# Pairing with an exposed strand on Clostridium peptidase E: what each edit did

The target is peptidase E from Clostridium, and the site poses a mixed problem. One part is the edge of a β-strand, target residues 212 to 218, whose backbone can pair with a strand from a binder. Beside it lies a helix offering greasy Leu168, Pro169 and Ile172, with acidic Asp173 next to them and basic Lys165 nearby. A binder has to satisfy backbone, grease and charge together.

Target sequence: MKLFLMGKQSADKDNPLNKALISEIKKGKGRIAYIPSSSEKSIEYYKDISDFYRELGYGEILFFDLGAQYNPGLITKLLNSDVIYLSGENTYKFLLLLRKRKLTEALKEFAKRNGIIVGVGGGSILLTQDISLSSLIYDNSYEALQTRGFGLTKFEVLPHWQENKVLLPKLIDYSINTEKNIYAFNDGYGVSMIGDRVEFYGDIINIKNGSVSVYKGNYKVF

The starting point was a 64-residue minibinder. Its first strand (residues 2 to 8) paired with the target strand, its first helix (from residue 10) faced the target helix, its second helix covered target Val212, Val214 and Lys216, and its C-terminal tail lay near other target strands.

Starting binder: DLIYVITLNKEDYLKAYEKGISLEAVVRRALSSGHHHHHHFHFDGADLDVDITVETARRRRIEV

Folding the sequences together gives this model.
Amino acid sequence: MKLFLMGKQSADKDNPLNKALISEIKKGKGRIAYIPSSSEKSIEYYKDISDFYRELGYGEILFFDLGAQYNPGLITKLLNSDVIYLSGENTYKFLLLLRKRKLTEALKEFAKRNGIIVGVGGGSILLTQDISLSSLIYDNSYEALQTRGFGLTKFEVLPHWQENKVLLPKLIDYSINTEKNIYAFNDGYGVSMIGDRVEFYGDIINIKNGSVSVYKGNYKVF
Amino acid sequence: DLIYVITLNKEDYLKAYEKGISLEAVVRRALSSGHHHHHHFHFDGADLDVDITVETARRRRIEV
Repeated sequence: MKLFLMGKQSADKDNPLNKALISEIKKGKGRIAYIPSSSEKSIEYYKDISDFYRELGYGEILFFDLGAQYNPGLITKLLNSDVIYLSGENTYKFLLLLRKRKLTEALKEFAKRNGIIVGVGGGSILLTQDISLSSLIYDNSYEALQTRGFGLTKFEVLPHWQENKVLLPKLIDYSINTEKNIYAFNDGYGVSMIGDRVEFYGDIINIKNGSVSVYKGNYKVF
Repeated sequence: DLIYVITLNKEDYLKAYEKGISLEAVVRRALSSGHHHHHHFHFDGADLDVDITVETARRRRIEV
């Protein structure tokens, strides 16, 4: 599996997480498929991401809508992409839309076939076993009865740490009550999982069994 | 590449929080100490137990 879990992708090509992602992406002929949880709210970020990948020489960037512009005729094109980019604000909404479109199993199979998945914000939480952690950030106004994620990682993630530091006491209690291992990270940073190996990019906050660990390098990782 | 790991348990985090000491301040103090073992820090009347460890690999095997 080739997973990149991040808060928000940096525009900086010299960013170490971006360098790692670029090293996994084969040059020249691939497709990047972009799946938002909300088409209207994602258009500016989609443009930024499109510009980044076009500057790398990607000729095709597929916008795959789950909402009003959903086109099932694009599913084959989606699943034949080099990268599937999951970007969303509300993880519950994202999960419910993916279930409605019956795409959860197809995306898991894409990952198992070494397709690259980039999970951003709520899209990063989707890749974990359970999305219940997202209730600390988002209201579950969509009343998802099952919170099972894609189950591609045993750890959980909290994106946008620069905005969510106030949640640390609640995260500590959550880690005790659920026995989950949580990695929190700022925008521009995150974790990669390639096969069964995880790599940290930037400062990573680990919350596990009531303890807080901060992973810092001697050299700044960009 | 070296990775420093600075760890507080819940009790020590709450002591720092009650005194208005940020996690960033604890990390900064731990990194400036030059130690990589258990260390007691005194912050404005709060005594904190902080673990400082150093790892020599950028890639690490984490429970997945």

Structures and effects alike are computed, not measured: each effect comes from how a structure prediction model scored the interface. Each round edited the reference, the best design so far, and a set of edits was carried forward only if it ranked better.

## 1. Lys10Pro, Glu24Ile, Arg59Asn

Lys10, at the start of the binder's first helix, packed against target Ile172, formed a salt bridge with Asp173 and paired through its backbone with Gly210. Glu24, on the second helix, came only marginally near target Lys165, and Arg59, in the tail, had no lasting contact.

The triple edit underperformed the reference in silico by a wide margin, so the reference stayed. The model gave no trustworthy placement for the variant, leaving no new contacts to read. One likely factor is that proline has no charge to offer Asp173.

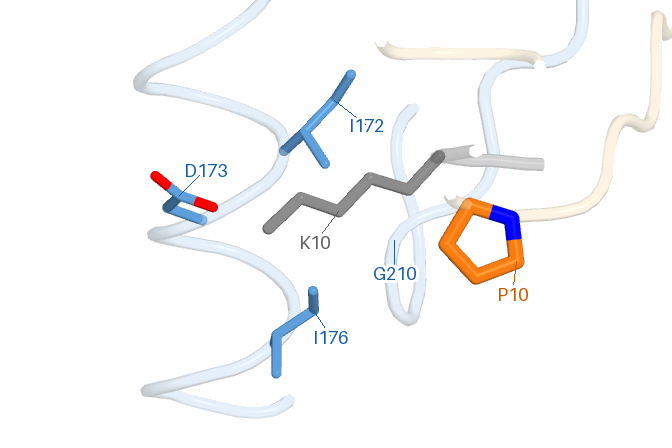
Close-up of Lys10Pro laid onto the earlier design's pose, with the old side chain gray, the new one orange and target residues Ile172, Asp173, Ile176 and Gly210 blue. Only one of the repeated predictions is pictured each time, with dashes for its possible hydrogen bonds; the description keeps to bonds found in a majority of the models.

## 2. Ile6Phe, Thr7Leu, Glu55Val

Ile6 and Thr7 sit on the pairing strand. Ile6 held target Val214 through backbone hydrogen bonding, while Thr7 hydrogen-bonded to target Ser213 and packed against it. Glu55, on the binder's third strand, only grazed Tyr215.

This version ranked far worse and was dropped, again without a reliable pose. Leucine lacks the hydroxyl that threonine has, so losing the polar link to Ser213 may have contributed, though the three edits cannot be separated.

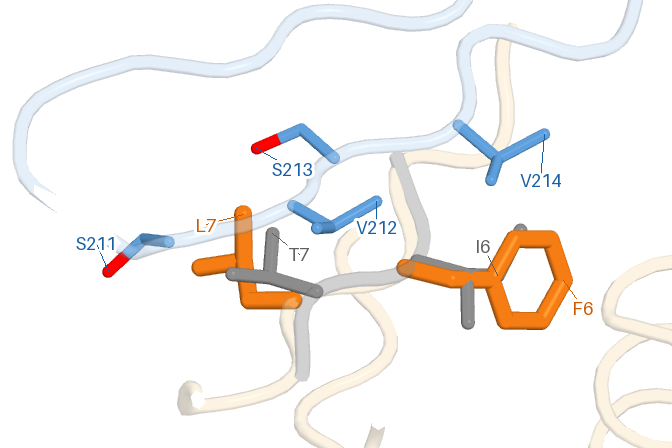
Close-up of Ile6Phe and Thr7Leu, with target residues Ser211, Val212, Ser213 and Val214.

## 3. Asn9Arg, Lys10Leu, Leu31Tyr, Arg61Lys

Asn9, in the loop before the first helix, brushed target Gly210 and Ser211. Lys10 still had its salt bridge with Asp173. Leu31, on the second helix, packed against target Lys216, and Arg61, in the tail, formed a salt bridge with target Asp196.

In silico, the set fell far short of the reference, which remained in place. The predicted arrangement was too uncertain to interpret. Leucine at 10 could keep some grease near Ile172 but no charge for Asp173, a plausible part of the loss.

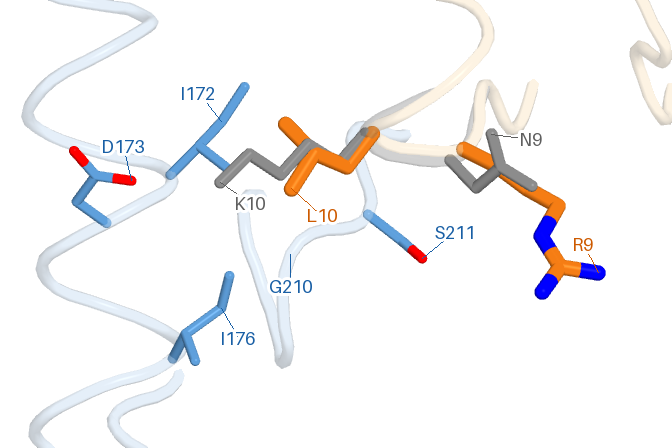
Close-up of Lys10Leu and Asn9Arg, with target residues Ile172, Asp173, Ile176, Gly210 and Ser211.

## 4. Leu2His, Ile6Lys, Arg58Lys, Ile62Phe

Leu2 and Ile6 paired through their backbones with target Asn218 and Val214. Arg58, in the tail, lay at the margin of Glu199, while Ile62 packed into a greasy patch of target Tyr183, Val198 and Phe200.

Far worse was the ranking here too, and nothing was carried forward. The model did not settle on a dependable complex. The old contacts do not explain the result: histidine and lysine still have backbones that could pair, and phenylalanine is still greasy.

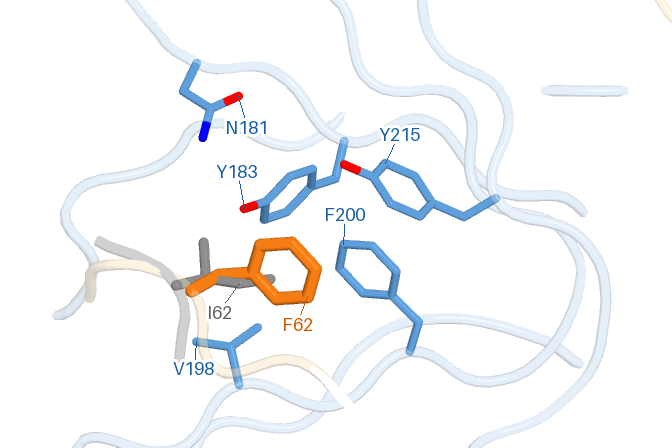
Close-up of Ile62Phe, with target residues Asn181, Tyr183, Val198, Phe200 and Tyr215.

## 5. Asp1Asn, Thr7Arg, Leu23Ile, Glu24Lys

Asp1 had no stable target contact. Thr7 hydrogen-bonded to target Ser213, Leu23 on the second helix packed against target Val212 and Val214, and Glu24 sat at the edge of target Lys165.

The four edits together underperformed by a large margin, and the reference was kept. No binding pose could be trusted. Lysine at 24 would have put a positive charge near the target's own Lys165, so repulsion is a reasonable suspicion, but not an isolated cause.

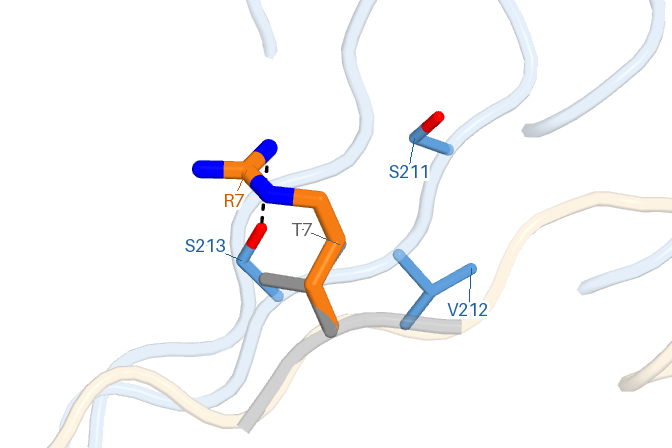
Close-up of Thr7Arg, with target residues Ser211, Val212 and Ser213.

## 6. Asp1Met, Tyr13Arg

Asp1 was still free of the target. Tyr13, on the face of the first helix, packed against target Leu168 and Ile172.

The pair ranked far worse, leaving the reference unchanged, and the complex was not confidently placed. Since Asp1 had no contact to lose, Tyr13Arg is the likelier culprit: it swapped an aromatic ring for a charged chain opposite two greasy residues.

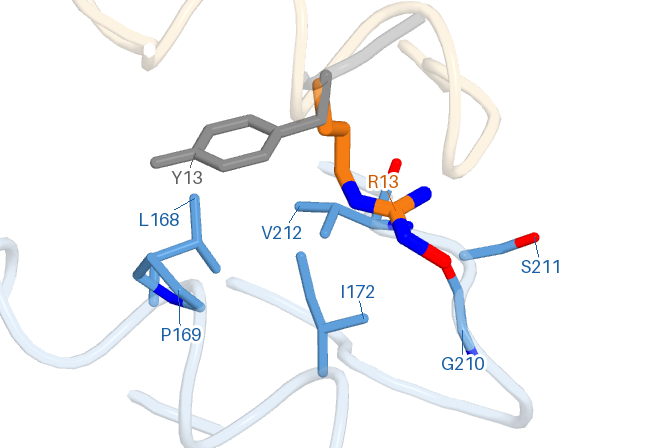
Close-up of Tyr13Arg, with target residues Leu168, Pro169, Ile172, Gly210, Ser211 and Val212.

## 7. Tyr4Trp, Lys10Arg, Arg59Gln, Glu63Asp

Tyr4 paired with target Lys216 through its backbone. Lys10 had its contacts with Ile172, Asp173 and Gly210, Arg59 had none that lasted, and Glu63, near the C-terminus, skirted target Lys154 and Phe155.

This combination outperformed the reference in silico and became the new one. Trp4 kept the backbone pairing, and Arg10 kept the salt bridge while also packing against Gly210. Gln59 now hydrogen-bonded to target Arg197 and packed against it; an uncharged side chain probably suits that neighbor better than another arginine. Asp63 stayed marginal, near Lys154 only. Elsewhere, Tyr13 gained Val212 and Arg60 gained Phe200.

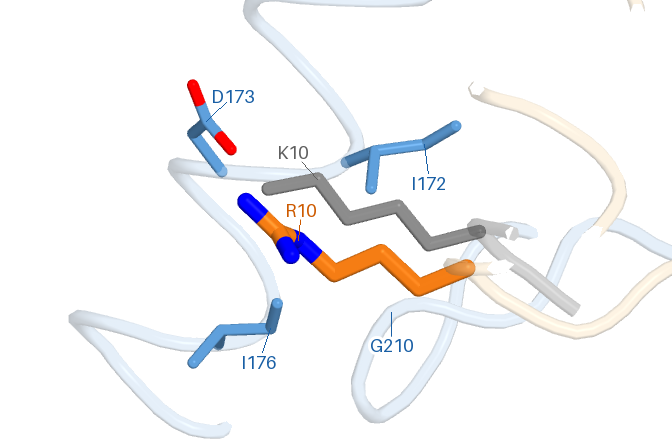
Close-up of Lys10Arg, with target residues Ile172, Asp173, Ile176 and Gly210.

## 8. Val5Ile, Leu14Phe, Ile62Arg

Val5, on the pairing strand, packed against target Tyr215. Leu14, on the first helix, had no settled contact, and Ile62 now packed against target Val198 alone.

The new version ranked better, and all three edits were carried forward. Ile5 stayed on Tyr215, and Phe14 reached target Pro169, where its larger aromatic side chain probably helped. There were costs: Arg62 touched nothing consistently, Arg60 left Tyr215, and Arg61 lost its salt bridge with Asp196.

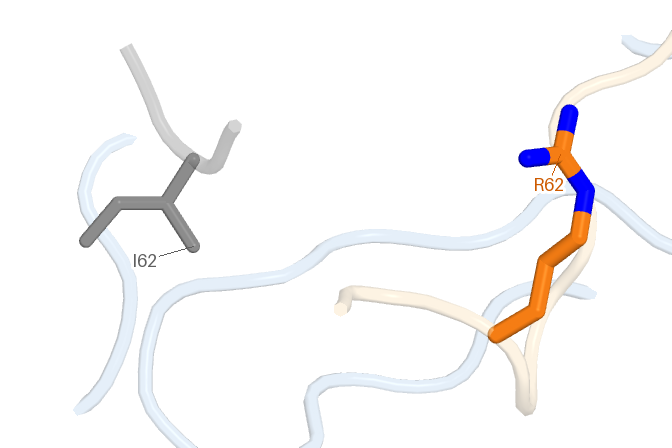
Close-up of Ile62Arg, the old binder laid onto the new pose, with no target residue close enough to be drawn.

## 9. Arg28Asp, Glu55Val

Neither Arg28, on the second helix, nor Glu55, on the third strand, had a stable contact with the target in the reference.

Even so, the double edit outperformed it and became the reference. Asp28 and Val55 made no lasting target contacts either, so the interface does not explain the gain. Glu55Val had also been part of the failed set in round 2, a reminder that a group's result does not belong to each member.

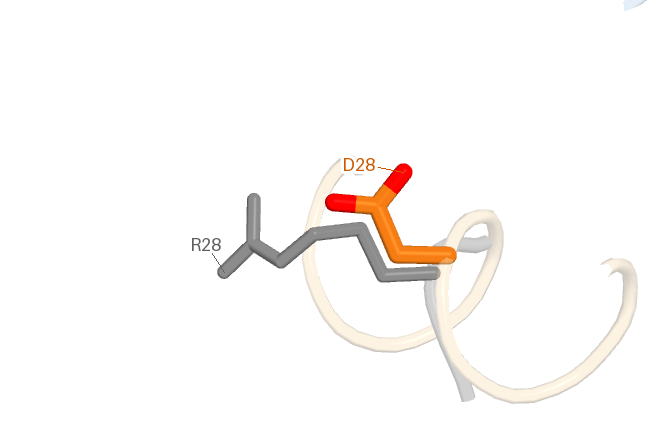
Close-up of Arg28Asp, with no target residue close enough to be drawn.

## 10. Leu2Asn, Trp4Met, Thr7Ser, Tyr13Met

Leu2 lay at the fringe of target Lys216, Gly217 and Asn218. Trp4 paired with Lys216 through its backbone, Thr7 hydrogen-bonded to Ser213, and Tyr13 packed against Leu168, Pro169 and Ile172.

The set ranked far worse, and the reference held. The binder moved in the predicted complex. Asn2 lost its marginal contact, Met4 kept the backbone pairing and packed against Lys216, and Ser7 preserved both of threonine's contacts. Met13 lost Pro169, perhaps because it has no aromatic ring. New contacts, including a salt bridge from binder Arg62 to target Glu199, did not compensate.

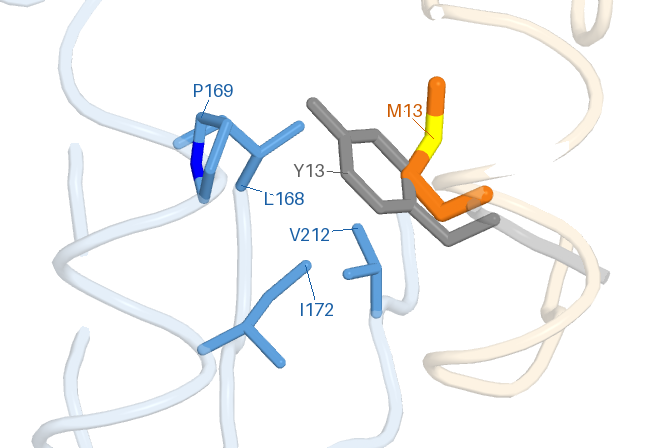
Close-up of Tyr13Met, with target residues Leu168, Pro169, Ile172 and Val212.

## 11. Ile3Leu, Thr7Tyr, Asn9Thr, Arg10Tyr

Ile3, early in the pairing strand, skimmed target Tyr215, Lys216 and Gly217. Thr7 held Ser213, Asn9 lay close to Gly210 and Ser211, and Arg10 joined Ile172, Gly210 and Asp173.

In silico this was another large step down, so the edits were discarded. The model lost confidence in the pose. Tyrosine at 10 cannot supply the positive charge that faced Asp173, which probably hurt.

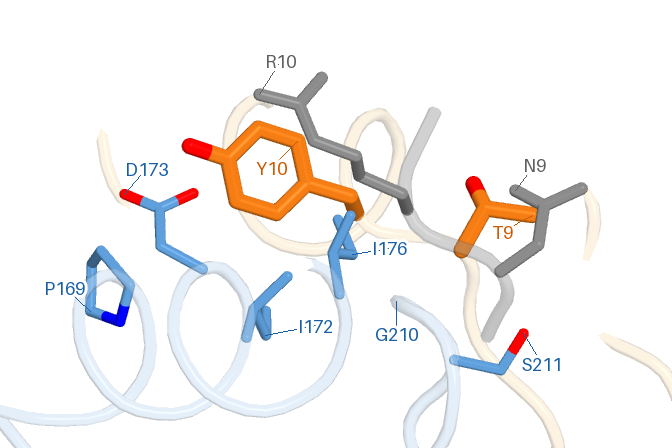
Close-up of Arg10Tyr and Asn9Thr, with target residues Pro169, Ile172, Asp173, Ile176, Gly210 and Ser211.

## 12. Tyr17Glu, His36Ala, Arg58Asp, Arg60Lys

Tyr17, further along the first helix, packed against target Pro169. His36 and Arg58 had no steady partners, and Arg60 sat near target Arg197, like charge beside like.

The variant ranked level with the reference, which was therefore retained. Glu17 made only slight contact with Pro169. Lys60's side chain hydrogen-bonded to the backbone of target Phe200 and packed there, while Arg61 gained packing against Glu199. These gains may have offset the weaker contact at 17.

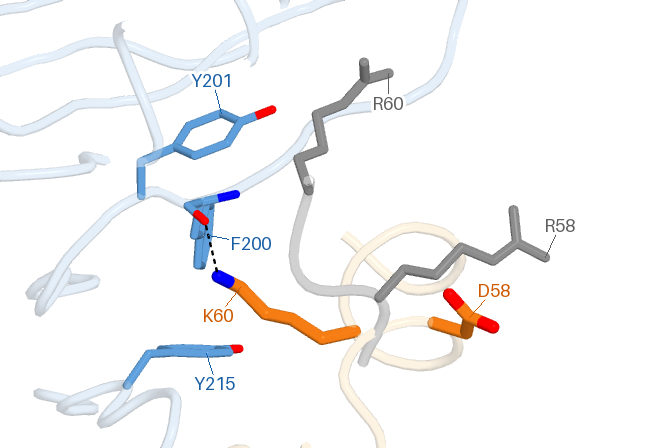
Close-up of Arg60Lys and Arg58Asp, the old binder laid onto the new pose, with target residues Phe200, Tyr201 and Tyr215.

## 13. Asn9Lys, Tyr13Val

Asn9 was marginal to Gly210 and Ser211, and Tyr13 packed against Leu168, Pro169 and Ile172.

The pair ranked worse, though not drastically, and was not kept. Lys9 stayed just as marginal. Val13 held Leu168 and Ile172 and added Val212 but lost Pro169, and the whole binder shifted. Valine's smaller, non-aromatic side chain is a likely reason.

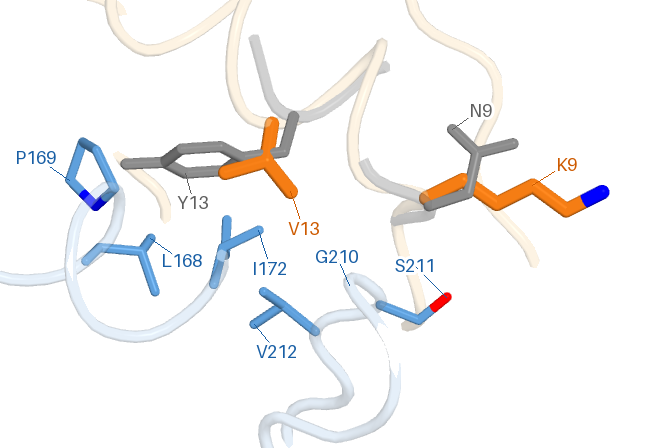
Close-up of Tyr13Val and Asn9Lys, with target residues Leu168, Pro169, Ile172, Gly210, Ser211 and Val212.

## 14. Ile3Val, Ser22Thr, His36Ala, Arg61Lys

Ile3 made only light contact with Tyr215, Lys216 and Gly217. Ser22, in the loop before the second helix, had no firm target contact, and neither did His36 or Arg61.

The set outperformed the reference and replaced it. Val3 packed against target Tyr215, Lys220 and Phe222, and binder Arg58 gained Val221. The other three new residues still made no steady contact. Better greasy packing around position 3 probably helped, but no variant isolated it.

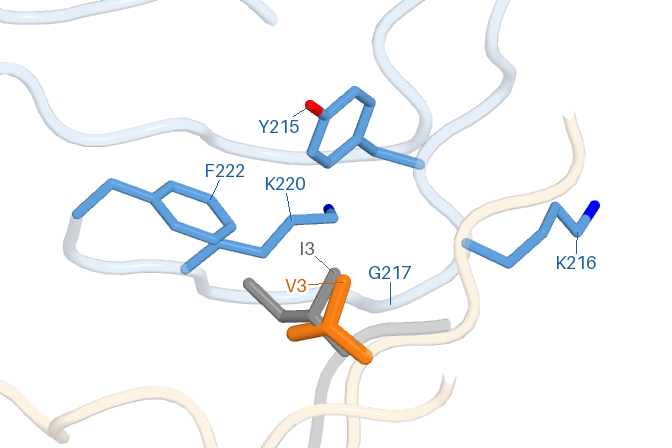
Close-up of Ile3Val, with target residues Tyr215, Lys216, Gly217, Lys220 and Phe222.

## 15. Ile5Gln, Thr7Ser, Phe14Ile

Ile5 packed against target Tyr215, Thr7 held Ser213, and Phe14 packed against Pro169 and Ile172.

This version ranked far worse, so the reference stood. Gln5 kept Tyr215 and even added a hydrogen bond to it, and Ser7 retained threonine's contacts. Ile14, however, lost its hold on the target helix, plausibly because it is smaller and not aromatic. The pose shifted, and binder Arg60 lost its salt bridge with target Glu24.

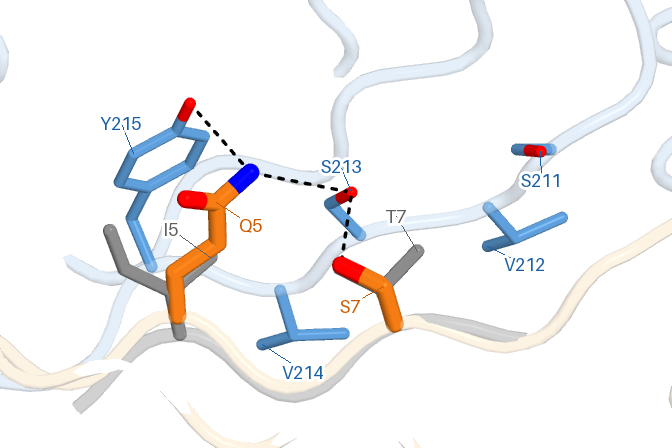
Close-up of Ile5Gln and Thr7Ser, with target residues Ser211, Val212, Ser213, Val214 and Tyr215.

## 16. Thr7Arg, Tyr13Met, Gln59Asp, Arg60Lys

Thr7 and Tyr13 had their usual partners. Gln59 packed against target Tyr219. Arg60 packed against Ala20, Glu199 and Tyr219, made salt bridges with target Glu24 and Glu199, and hydrogen-bonded through its backbone to Tyr219.

The set ranked worse, and the reference was kept. Arg7 hydrogen-bonded to Ser211 instead of Ser213, Met13 held Ile172 and Val212, and Asp59 had no steady contact. Lys60 kept the Glu24 salt bridge but only packed against Glu199. Unedited Arg10 lost Ile172, Asp173 and Gly210, gaining only Ile176. The contacts do not show which edit caused that.

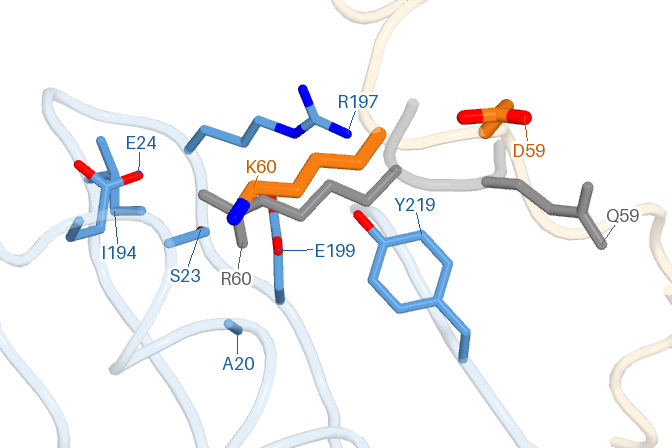
Close-up of Arg60Lys and Gln59Asp, with target residues Ala20, Ser23, Glu24, Ile194, Arg197, Glu199 and Tyr219.

## The best design and what this target wants

The best design was the one from round 14, which ranked far better than the start.

Final binder: DLVWIITLNREDYFKAYEKGITLEAVVDRALSSGHAHHHHFHFDGADLDVDITVVTARQRKRDV

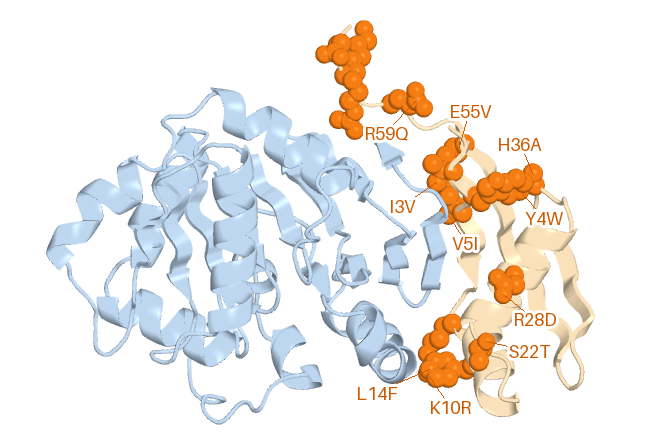
The whole final complex, target pale blue and binder pale orange, with side chains that differ from the start shown as orange spheres.

The predictions favor a binder strand that pairs with target residues 212 to 218 through its backbone. Along it, Val3 and Ile5 give greasy contact with Tyr215, and Thr7 suits Ser213. Serine at 7 kept threonine's contacts, so its losing rounds do not condemn it.

The first helix needs a positive charge at position 10 for Asp173: arginine was in a winning set, while proline, leucine and tyrosine were all in sets that ranked far worse. Position 13 favors tyrosine against Leu168, Pro169 and Ile172; arginine, methionine and valine all came with losses. Phenylalanine at 14 adds cover over Pro169 and Ile172.

On the second helix, Leu23, Val27 and Leu31 cover Val212, Val214 and Lys216, and Glu24 faces Lys165, where a negative charge makes sense. In the tail, Gln59 and Arg60 reach Tyr219, and Arg60 also meets Glu24 and Glu199 of the target. Lysine at 60 ranked level in one set and worse in another, so that preference is tentative.

What to avoid, on these predictions, is removing the charge at 10, replacing the aromatic residue at 13, or placing a positive charge beside Lys165. Most edits were tested in groups, so these are leanings, not proofs, and whether any of these designs binds is unknown.